A lone glutamate sat among the arginines, lysines and hydrophobic side chains of this site on bacterial holo-[acyl-carrier-protein] synthase, the enzyme that attaches the phosphopantetheine arm to acyl carrier protein. The binder was a nanobody of 120 residues. Every structure here was computed, and every binding outcome was judged from those models rather than measured.

Target sequence: MIYGIGADIVNIGRIKTALTRHGDLFAQRILALGEWEEYQILARRNSQQRAAFLARRFAAKEATVKAFGTGFRDGIKLTSIAVIHDQRGRPNLHFSAEAREYCQTQGITKSFLSLADEKDYAVAFVTLLHQT

Starting nanobody: EVQLAESGGGLVEPGGSLRLSCAASGRDFDDYIMGWGRQAPGKQRELVATISSDGGTYYVDSVKGRFTISRDNAKNTVYLQMNSLKPEDTAVYYCNALVFKRGKGFSESWGQGTQVTVSS

Here is the predicted structure of the unmutated complex.
């Protein structure tokens, strides 16, 4: 049974501007620890690739928040919603801390994530399933 | 539409201390990621300390161990305790709020700034 659906579109240029102004502290406010380590491996001379990476991750987390719905999740950090990849390179969501607890209380048992990006935008789609 | 008001700047001798305060307007202060930036003459503004809504803190290396960011959610206030001040810490210090608007992206606000001068 579908619990919720979320979609988000992120302007990569806006992310690039924030990265230019604030450096890596901006990225650290968004990325989970494993995602931060992955980000640090990226070639730092290519600011477009770094911005696109962060835009995809931000879009995924925003889409996830939308799929959770309008409840009071004011304390959910973006870092509690991580994007991980399996051995086939497929993106998946991993929930920790407050996001995991919310899934448990709401009966959310599965999540699906699709990501895409183009020159100017990153797009994410999230579907959450629950037990009936 | 968050508004930020800094205070606590001034003139201090090297090795001295100052405590900056920033009052934030608006509801849902607990959702804000708060920070302090500074801009020295002829340099770009840099964010030097942040504190997340769950209390996590981050510092740039140049201030780590000397500066401490904290927040009082009951008073909608964020603080920067600056110890062991050096002449290179001389700058206008700005309060920063980053608001992640639960599926509506993020927005960032800066205060008007407060001057900190470290000089003999």
């Amino acid at each position: 049974m579908i619990y919720g659906i979320g979609a988000d579109i992120v302007n990569i240029g806006r992310i690039k501007t924030a990265l230019t102004r604030h450096g890596d502290l901006f990225a650290q406010r968004i990325l989970a620890l494993g995602e931060w380590e992955e980000y640090q491996i990226l070639a730092r001379r290519n600011s477009q690739q770094r911005a696109a990476f962060l835009a995809r991750r931000f879009a995924a987390k925003e889409a996830t928040v939308k799929a959770f719905g309008t409840g009071f999740r004011d304390g959910i950090k973006l870092t509690s919603i991580a994007v991980i990849h399996d051995q086939r390179g497929r993106p998946n969501l991993h929930f920790s801390a407050e996001a995991r607890e919310y899934c448990q209380t709401q009966g959310i048992t599965k999540s699906f994530l699709s990501l895409a990006d183009e020159k100017d935008y990153a797009v994410a789609f999230v579907t959450l399933l629950h037990q009936t | 539409e968050v508004q930020l008001a800094e205070s606590g700047g001034g003139l201090v001798e090297p090795g001295g201390s100052l405590r900056l305060s920033c009052a934030a307007s608006g509801r849902d202060f607990d959702d804000y990621i708060m920070g302090w930036g500074r801009q020295a003459p002829g340099k770009q503004r840099e964010l030097v300390a942040t504190i997340s809504s769950d209390g996590g803190t981050y510092y740039v290396d140049s201030v780590k161990g000397r500066f401490t960011i904290s927040r009082d959610n009951a008073k909608n206030t964020v603080y920067l305790q600056m110890n062991s001040l050096k002449p290179e810490d001389t700058a206008v210090y700005y309060c920063n709020a980053l608001v992640f608007k639960r599926g509506k992206g993020f927005s960032e606000s800066w205060g008007q700034g407060t001057q900190v001068t470290v000089s003999s």

Numbering runs sequentially along each chain, not by an antibody scheme. The starting design served as the first baseline, the best design so far, on which each candidate was built and against which it was judged.

## Candidate 1: position 100

For tryptophan in place of Phe100, in the binder's CDR3, the predicted change in binding was a large decrease. The phenylalanine had nestled against target Ile30, Phe58 and Leu78, whereas the variant could not be placed reliably. Tryptophan is bulkier and carries a polar NH, so it may have been a poor fit for this hydrophobic pocket.

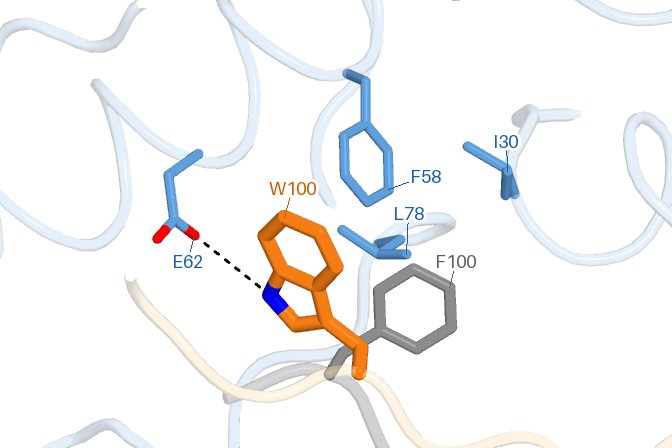
Tryptophan (orange) in place of binder Phe100 (gray), with target Ile30, Phe58, Glu62 and Leu78 (blue). Only one of the repeated predictions is pictured each time, with dashes for its possible hydrogen bonds; a bond that most other predictions lack is treated as absent in the text.

## Candidate 2: position 105

Carrying arginine in place of Gly105, the binder formed a predicted interaction far weaker than the baseline's. This CDR3 glycine, like Gly103 and Lys104 before it, had hydrogen bonded through its backbone to the target's glutamate, Glu62. No trustworthy pose emerged with arginine. Its charge might seem suited to a glutamate, but a backbone lying so close to the target probably left little room for a long side chain.

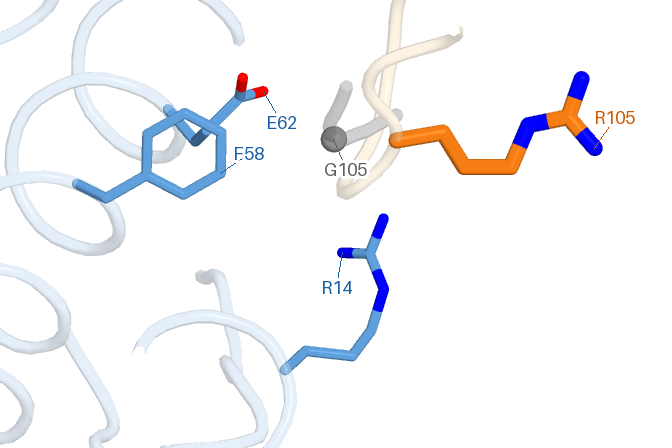
Arginine in place of binder Gly105, with target Arg14, Phe58 and Glu62.

## Candidate 3: position 106

The variant with methionine in place of Phe106 showed a large loss of predicted affinity. The CDR3 ring had rested against target Arg14, Ile15, Phe26 and Phe58, while its backbone hydrogen bonded to Arg14. The methionine complex was too uncertain to read. A flexible chain, though hydrophobic, presumably could not replace a flat, rigid ring among aromatic neighbours.

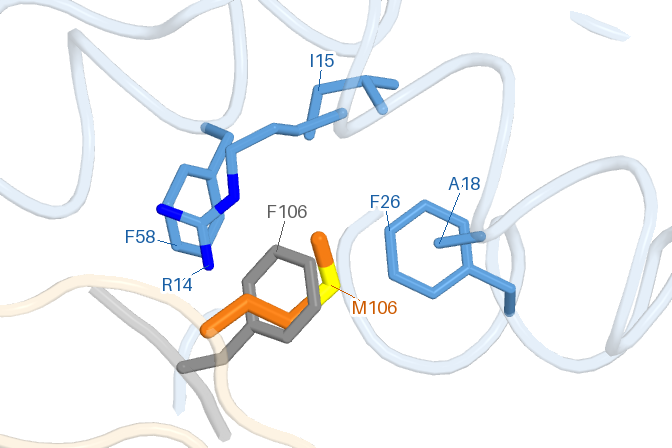
Methionine in place of binder Phe106, with target Arg14, Ile15, Ala18, Phe26 and Phe58.

## Candidate 4: position 105

With serine in place of Gly105, the binder was predicted to hold the target less firmly. The drop was smaller than with arginine, but again no dependable pose showed what became of the backbone bond to target Glu62. That even serine carried a cost suggested a need for glycine's minimal size or its unusual backbone freedom.

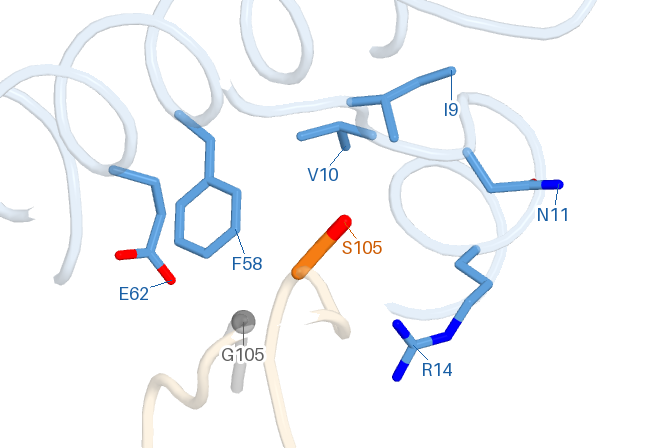
Serine in place of binder Gly105, with target Asn11, Arg14, Phe58 and Glu62 among the residues drawn.

## Candidate 5: position 31

When glutamate went in place of Asp31, in CDR1, predicted affinity rose. The aspartate had made no consistent contact, whereas the glutamate formed a salt bridge and a backbone hydrogen bond with target Arg29. An extra methylene plausibly brought the negative charge within reach, outweighing the loss of contact between binder Phe100 and target Leu78. This candidate became the baseline.

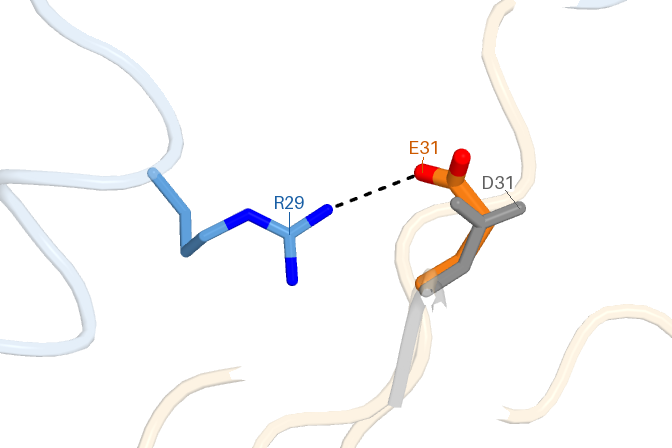
Glutamate in place of binder Asp31 beside target Arg29, with the old binder laid onto the new pose.

## Candidate 6: position 58

Once the binder acquired lysine in place of Tyr58, in CDR2, the modelled complex was more stable. The tyrosine had only grazed target Leu25, and the lysine merely brushed Arg21, His22, Gly23 and Leu25, so these contacts hardly explained the gain. Elsewhere, binder Glu108 settled against target Arg21, while binder Asp28 drew near the similarly charged target Asp74. The lysine was carried forward.

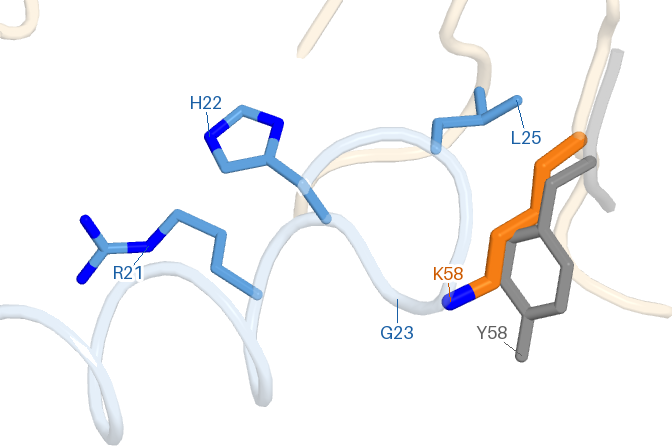
Lysine in place of binder Tyr58, with target Arg21, His22, Gly23 and Leu25.

## Candidate 7: positions 28, 31 and 107

For leucine in place of Asp28, aspartate in place of Glu31 and isoleucine in place of Ser107, the predicted change in binding was a large increase. Leu28, in CDR1, made no lasting contact, but it removed the negative charge beside target Asp74. The restored Asp31 kept the salt bridge to target Arg29 without the backbone bond, so the longer acid was not needed for that bridge here. In CDR3, Ser107 had skimmed target Arg14, and Ile107 had no regular partner.

Binder Ile33 also gained packing against target His22, Leu25 and Phe26, and binder Arg102 no longer lay near the positive charge of target Arg29. Less repulsion and closer packing could both have helped, but no single edit could be credited. All three entered the baseline.

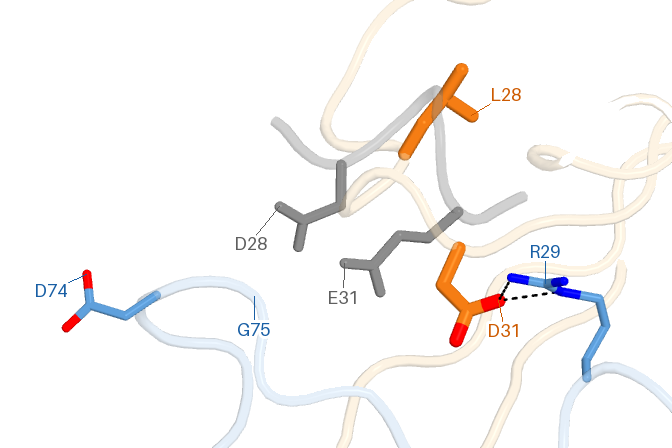
Aspartate in place of binder Glu31 and leucine in place of Asp28, with target Arg29, Asp74 and Gly75.

## Candidate 8: position 102

Carrying lysine in place of Arg102, the binder formed a predicted interaction that roughly matched the baseline's. The CDR3 arginine had lain along target Phe72, Gly75, Ile76 and Lys77, despite sharing a charge with the last. Lysine traded this for a hydrogen bond to the backbone of Ile76. The two long, basic side chains apparently offered similar value by different means, and arginine stayed.

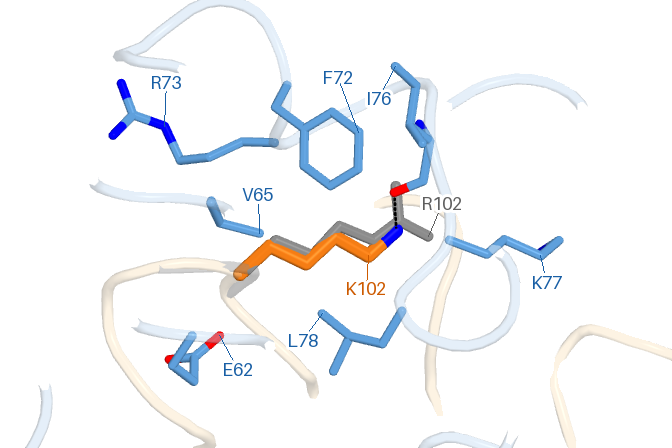
Lysine in place of binder Arg102, with target Phe72, Ile76 and Lys77 among the residues drawn.

## Candidate 9: position 29

The variant with tyrosine in place of Phe29 had about the same predicted affinity. The CDR1 phenylalanine had leaned on target Phe72, while tyrosine made only a glancing contact with Asp74. Giving up that ring pairing at no clear cost suggested that it contributed little. The baseline was unchanged.

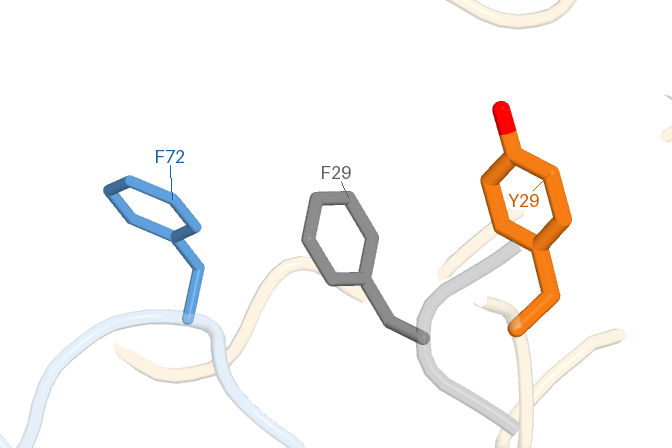
Tyrosine in place of binder Phe29, with target Phe72.

## Candidate 10: position 100

With glutamine in place of Phe100, the binder was predicted to hold the target far less firmly. In this baseline the ring was packed against target Phe26, Arg29, Ile30 and Phe58, and without it the binder found no convincing position. A polar amide would be costly to bury there. Taken with the tryptophan result, this suggested that the pocket selected for both size and hydrophobicity.

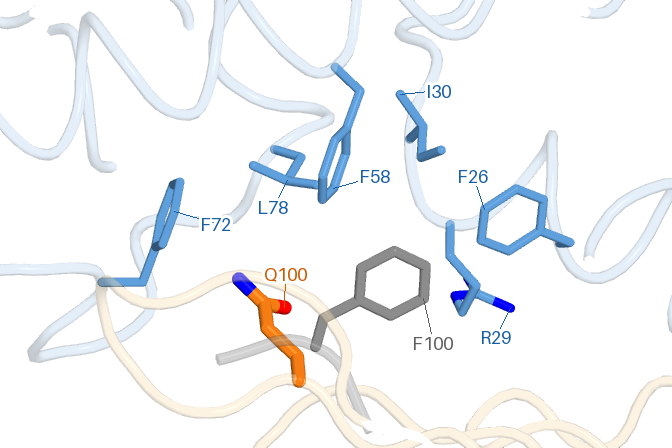
Glutamine in place of binder Phe100, with target Phe26, Arg29, Ile30, Phe58, Phe72 and Leu78.

## Candidate 11: positions 98, 100 and 108

When alanine went in place of Leu98, tryptophan in place of Phe100 and aspartate in place of Glu108, predicted affinity fell sharply. Besides Phe100's pocket, these CDR3 edits affected Leu98's packing on target His22 and Phe26, and Glu108's salt bridge to target Arg21 and hydrogen bond to His22. The resulting pose was unreliable. Shortening two side chains could have broken their contacts, but tryptophan alone had been very damaging in the starting design, so the cost of the other edits remained unknown.

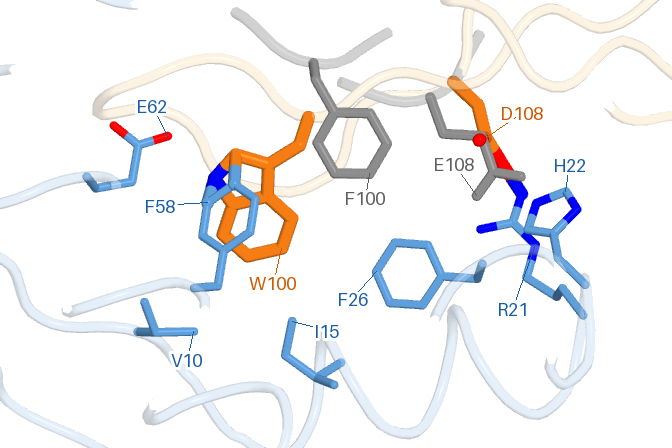
Tryptophan in place of binder Phe100 and aspartate in place of Glu108, with target Arg21, His22, Phe26 and Phe58 among the residues drawn.

## Candidate 12: position 105

Once the current baseline acquired serine in place of Gly105, the modelled complex was less stable. This time the pose was readable: serine kept the backbone bond to target Glu62 and added a hydrogen bond to Arg14. However, binder Arg102 lost its packing on target Phe72, along with its proximity to Lys77. Accommodating a side chain may have shifted the loop, at a price the new hydrogen bond did not repay.

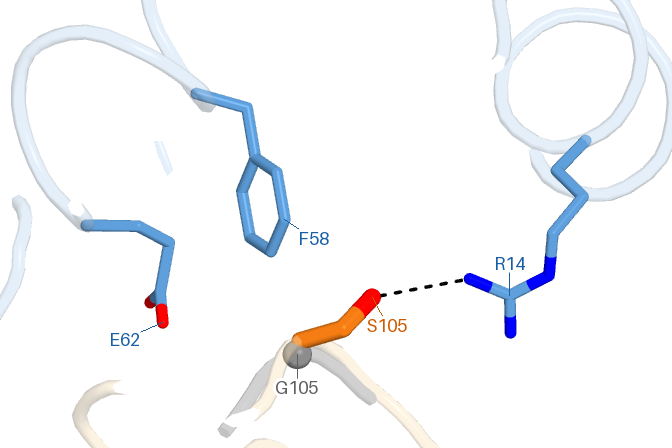
Serine in place of binder Gly105, with target Arg14, Phe58 and Glu62.

## Candidate 13: position 51

For glycine in place of Ile51, in CDR2, the predicted change in binding was essentially none. Isoleucine had no stable contact with the target, and glycine only just reached target Leu25. Binder Arg102 also ceased to lie near target Lys77, without evident benefit. The position seemed to matter little to the interface, and isoleucine was retained.

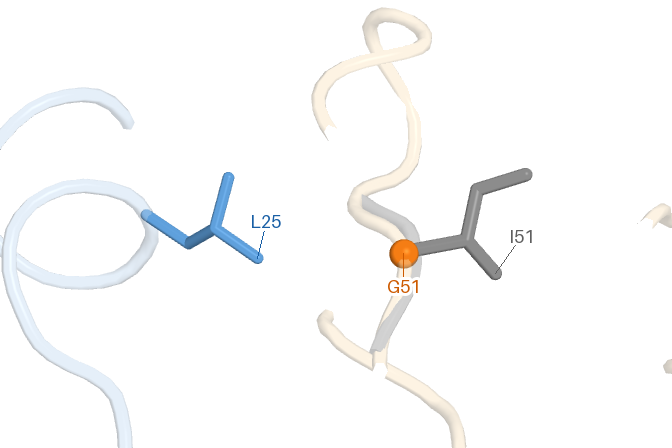
Glycine in place of binder Ile51, with target Leu25.

## Candidate 14: position 29

Carrying tryptophan in place of Phe29, the binder formed a predicted interaction about as strong as the baseline's. Packing on target Phe72 gave way to light contact with Phe72 and Asp74. All three aromatic residues thus fared alike, as might be expected at a roomy edge of the interface. Phenylalanine remained.

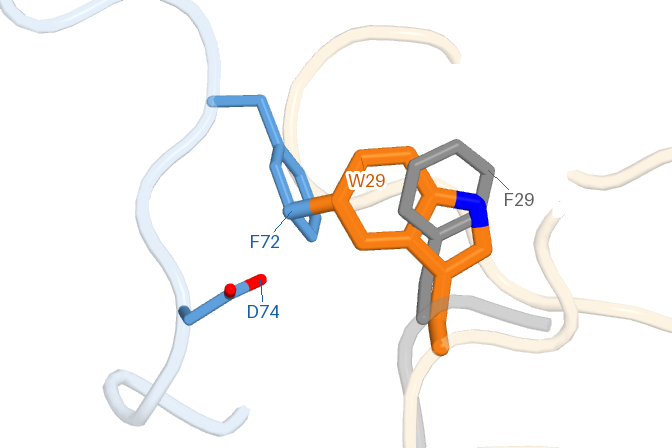
Tryptophan in place of binder Phe29, with target Phe72 and Asp74.

## Candidate 15: positions 53, 58 and 102

The variant with threonine in place of Ser53, asparagine in place of Lys58 and proline in place of Arg102 showed a large loss of predicted affinity. In CDR2, Ser53's hydrogen bond to target Arg29 dwindled to a faint touch, while Asn58, like the lysine, only skirted the region from target His22 to Leu25. Pro102 met target Val65 but gave up arginine's broad contact with the target loop, and binder Ile33 lost its packing on target His22. Proline's rigid backbone may have strained CDR3, although the three edits could not be separated. None was kept.

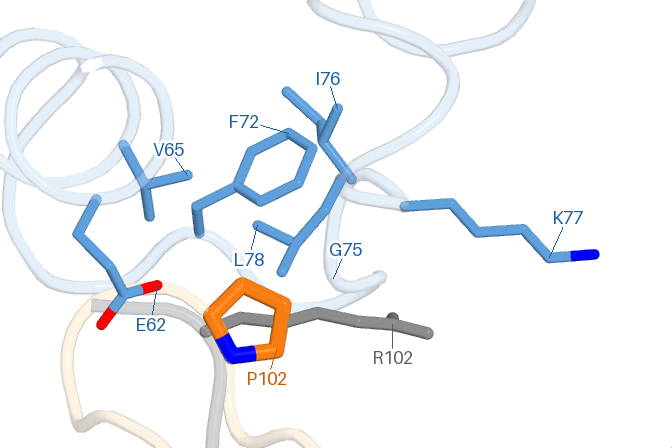
Proline in place of binder Arg102, with target Val65, Phe72, Gly75, Ile76 and Lys77 among the residues drawn.

## What the target wanted

The best design was candidate 7, with a confidently modelled interface and predicted binding far stronger than at the start. It differed from the starting nanobody by leucine in place of Asp28, lysine in place of Tyr58 and isoleucine in place of Ser107.

Final nanobody: EVQLAESGGGLVEPGGSLRLSCAASGRLFDDYIMGWGRQAPGKQRELVATISSDGGTKYVDSVKGRFTISRDNAKNTVYLQMNSLKPEDTAVYYCNALVFKRGKGFIESWGQGTQVTVSS

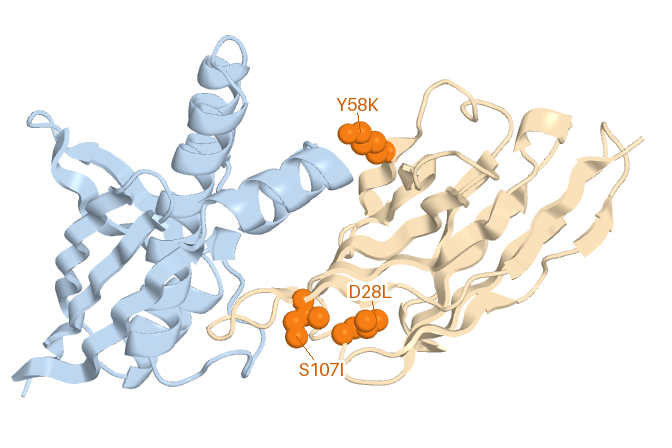
The final complex, with the target pale blue, the binder pale orange and the side chains that differ from the start as orange spheres.

The predictions favored an interface carried by CDR3. Binder Phe100 and Phe106 supplied rings to the hydrophobic surface around target Phe26 and Phe58, flanked by the aliphatic Ile33 and Leu98. Between the two phenylalanines, the backbone of residues 103 to 105 bonded to target Glu62, with glycine preferred at 105. Either arginine or lysine served at binder position 102.

Around this core, the favored models paired the target's arginines with acids: binder Asp31 and Asp54, helped by the hydroxyl of Ser53, engaged target Arg29, and binder Glu108 engaged target Arg21. Binder position 29 accepted each aromatic tried, and position 51 tolerated glycine.

The predictions argued against a larger or polar residue at binder position 100, methionine at 106 and a side chain at 105. More tentatively, since these were changed only alongside other edits, they favored avoiding proline at 102 and keeping negative charge away from target Asp74.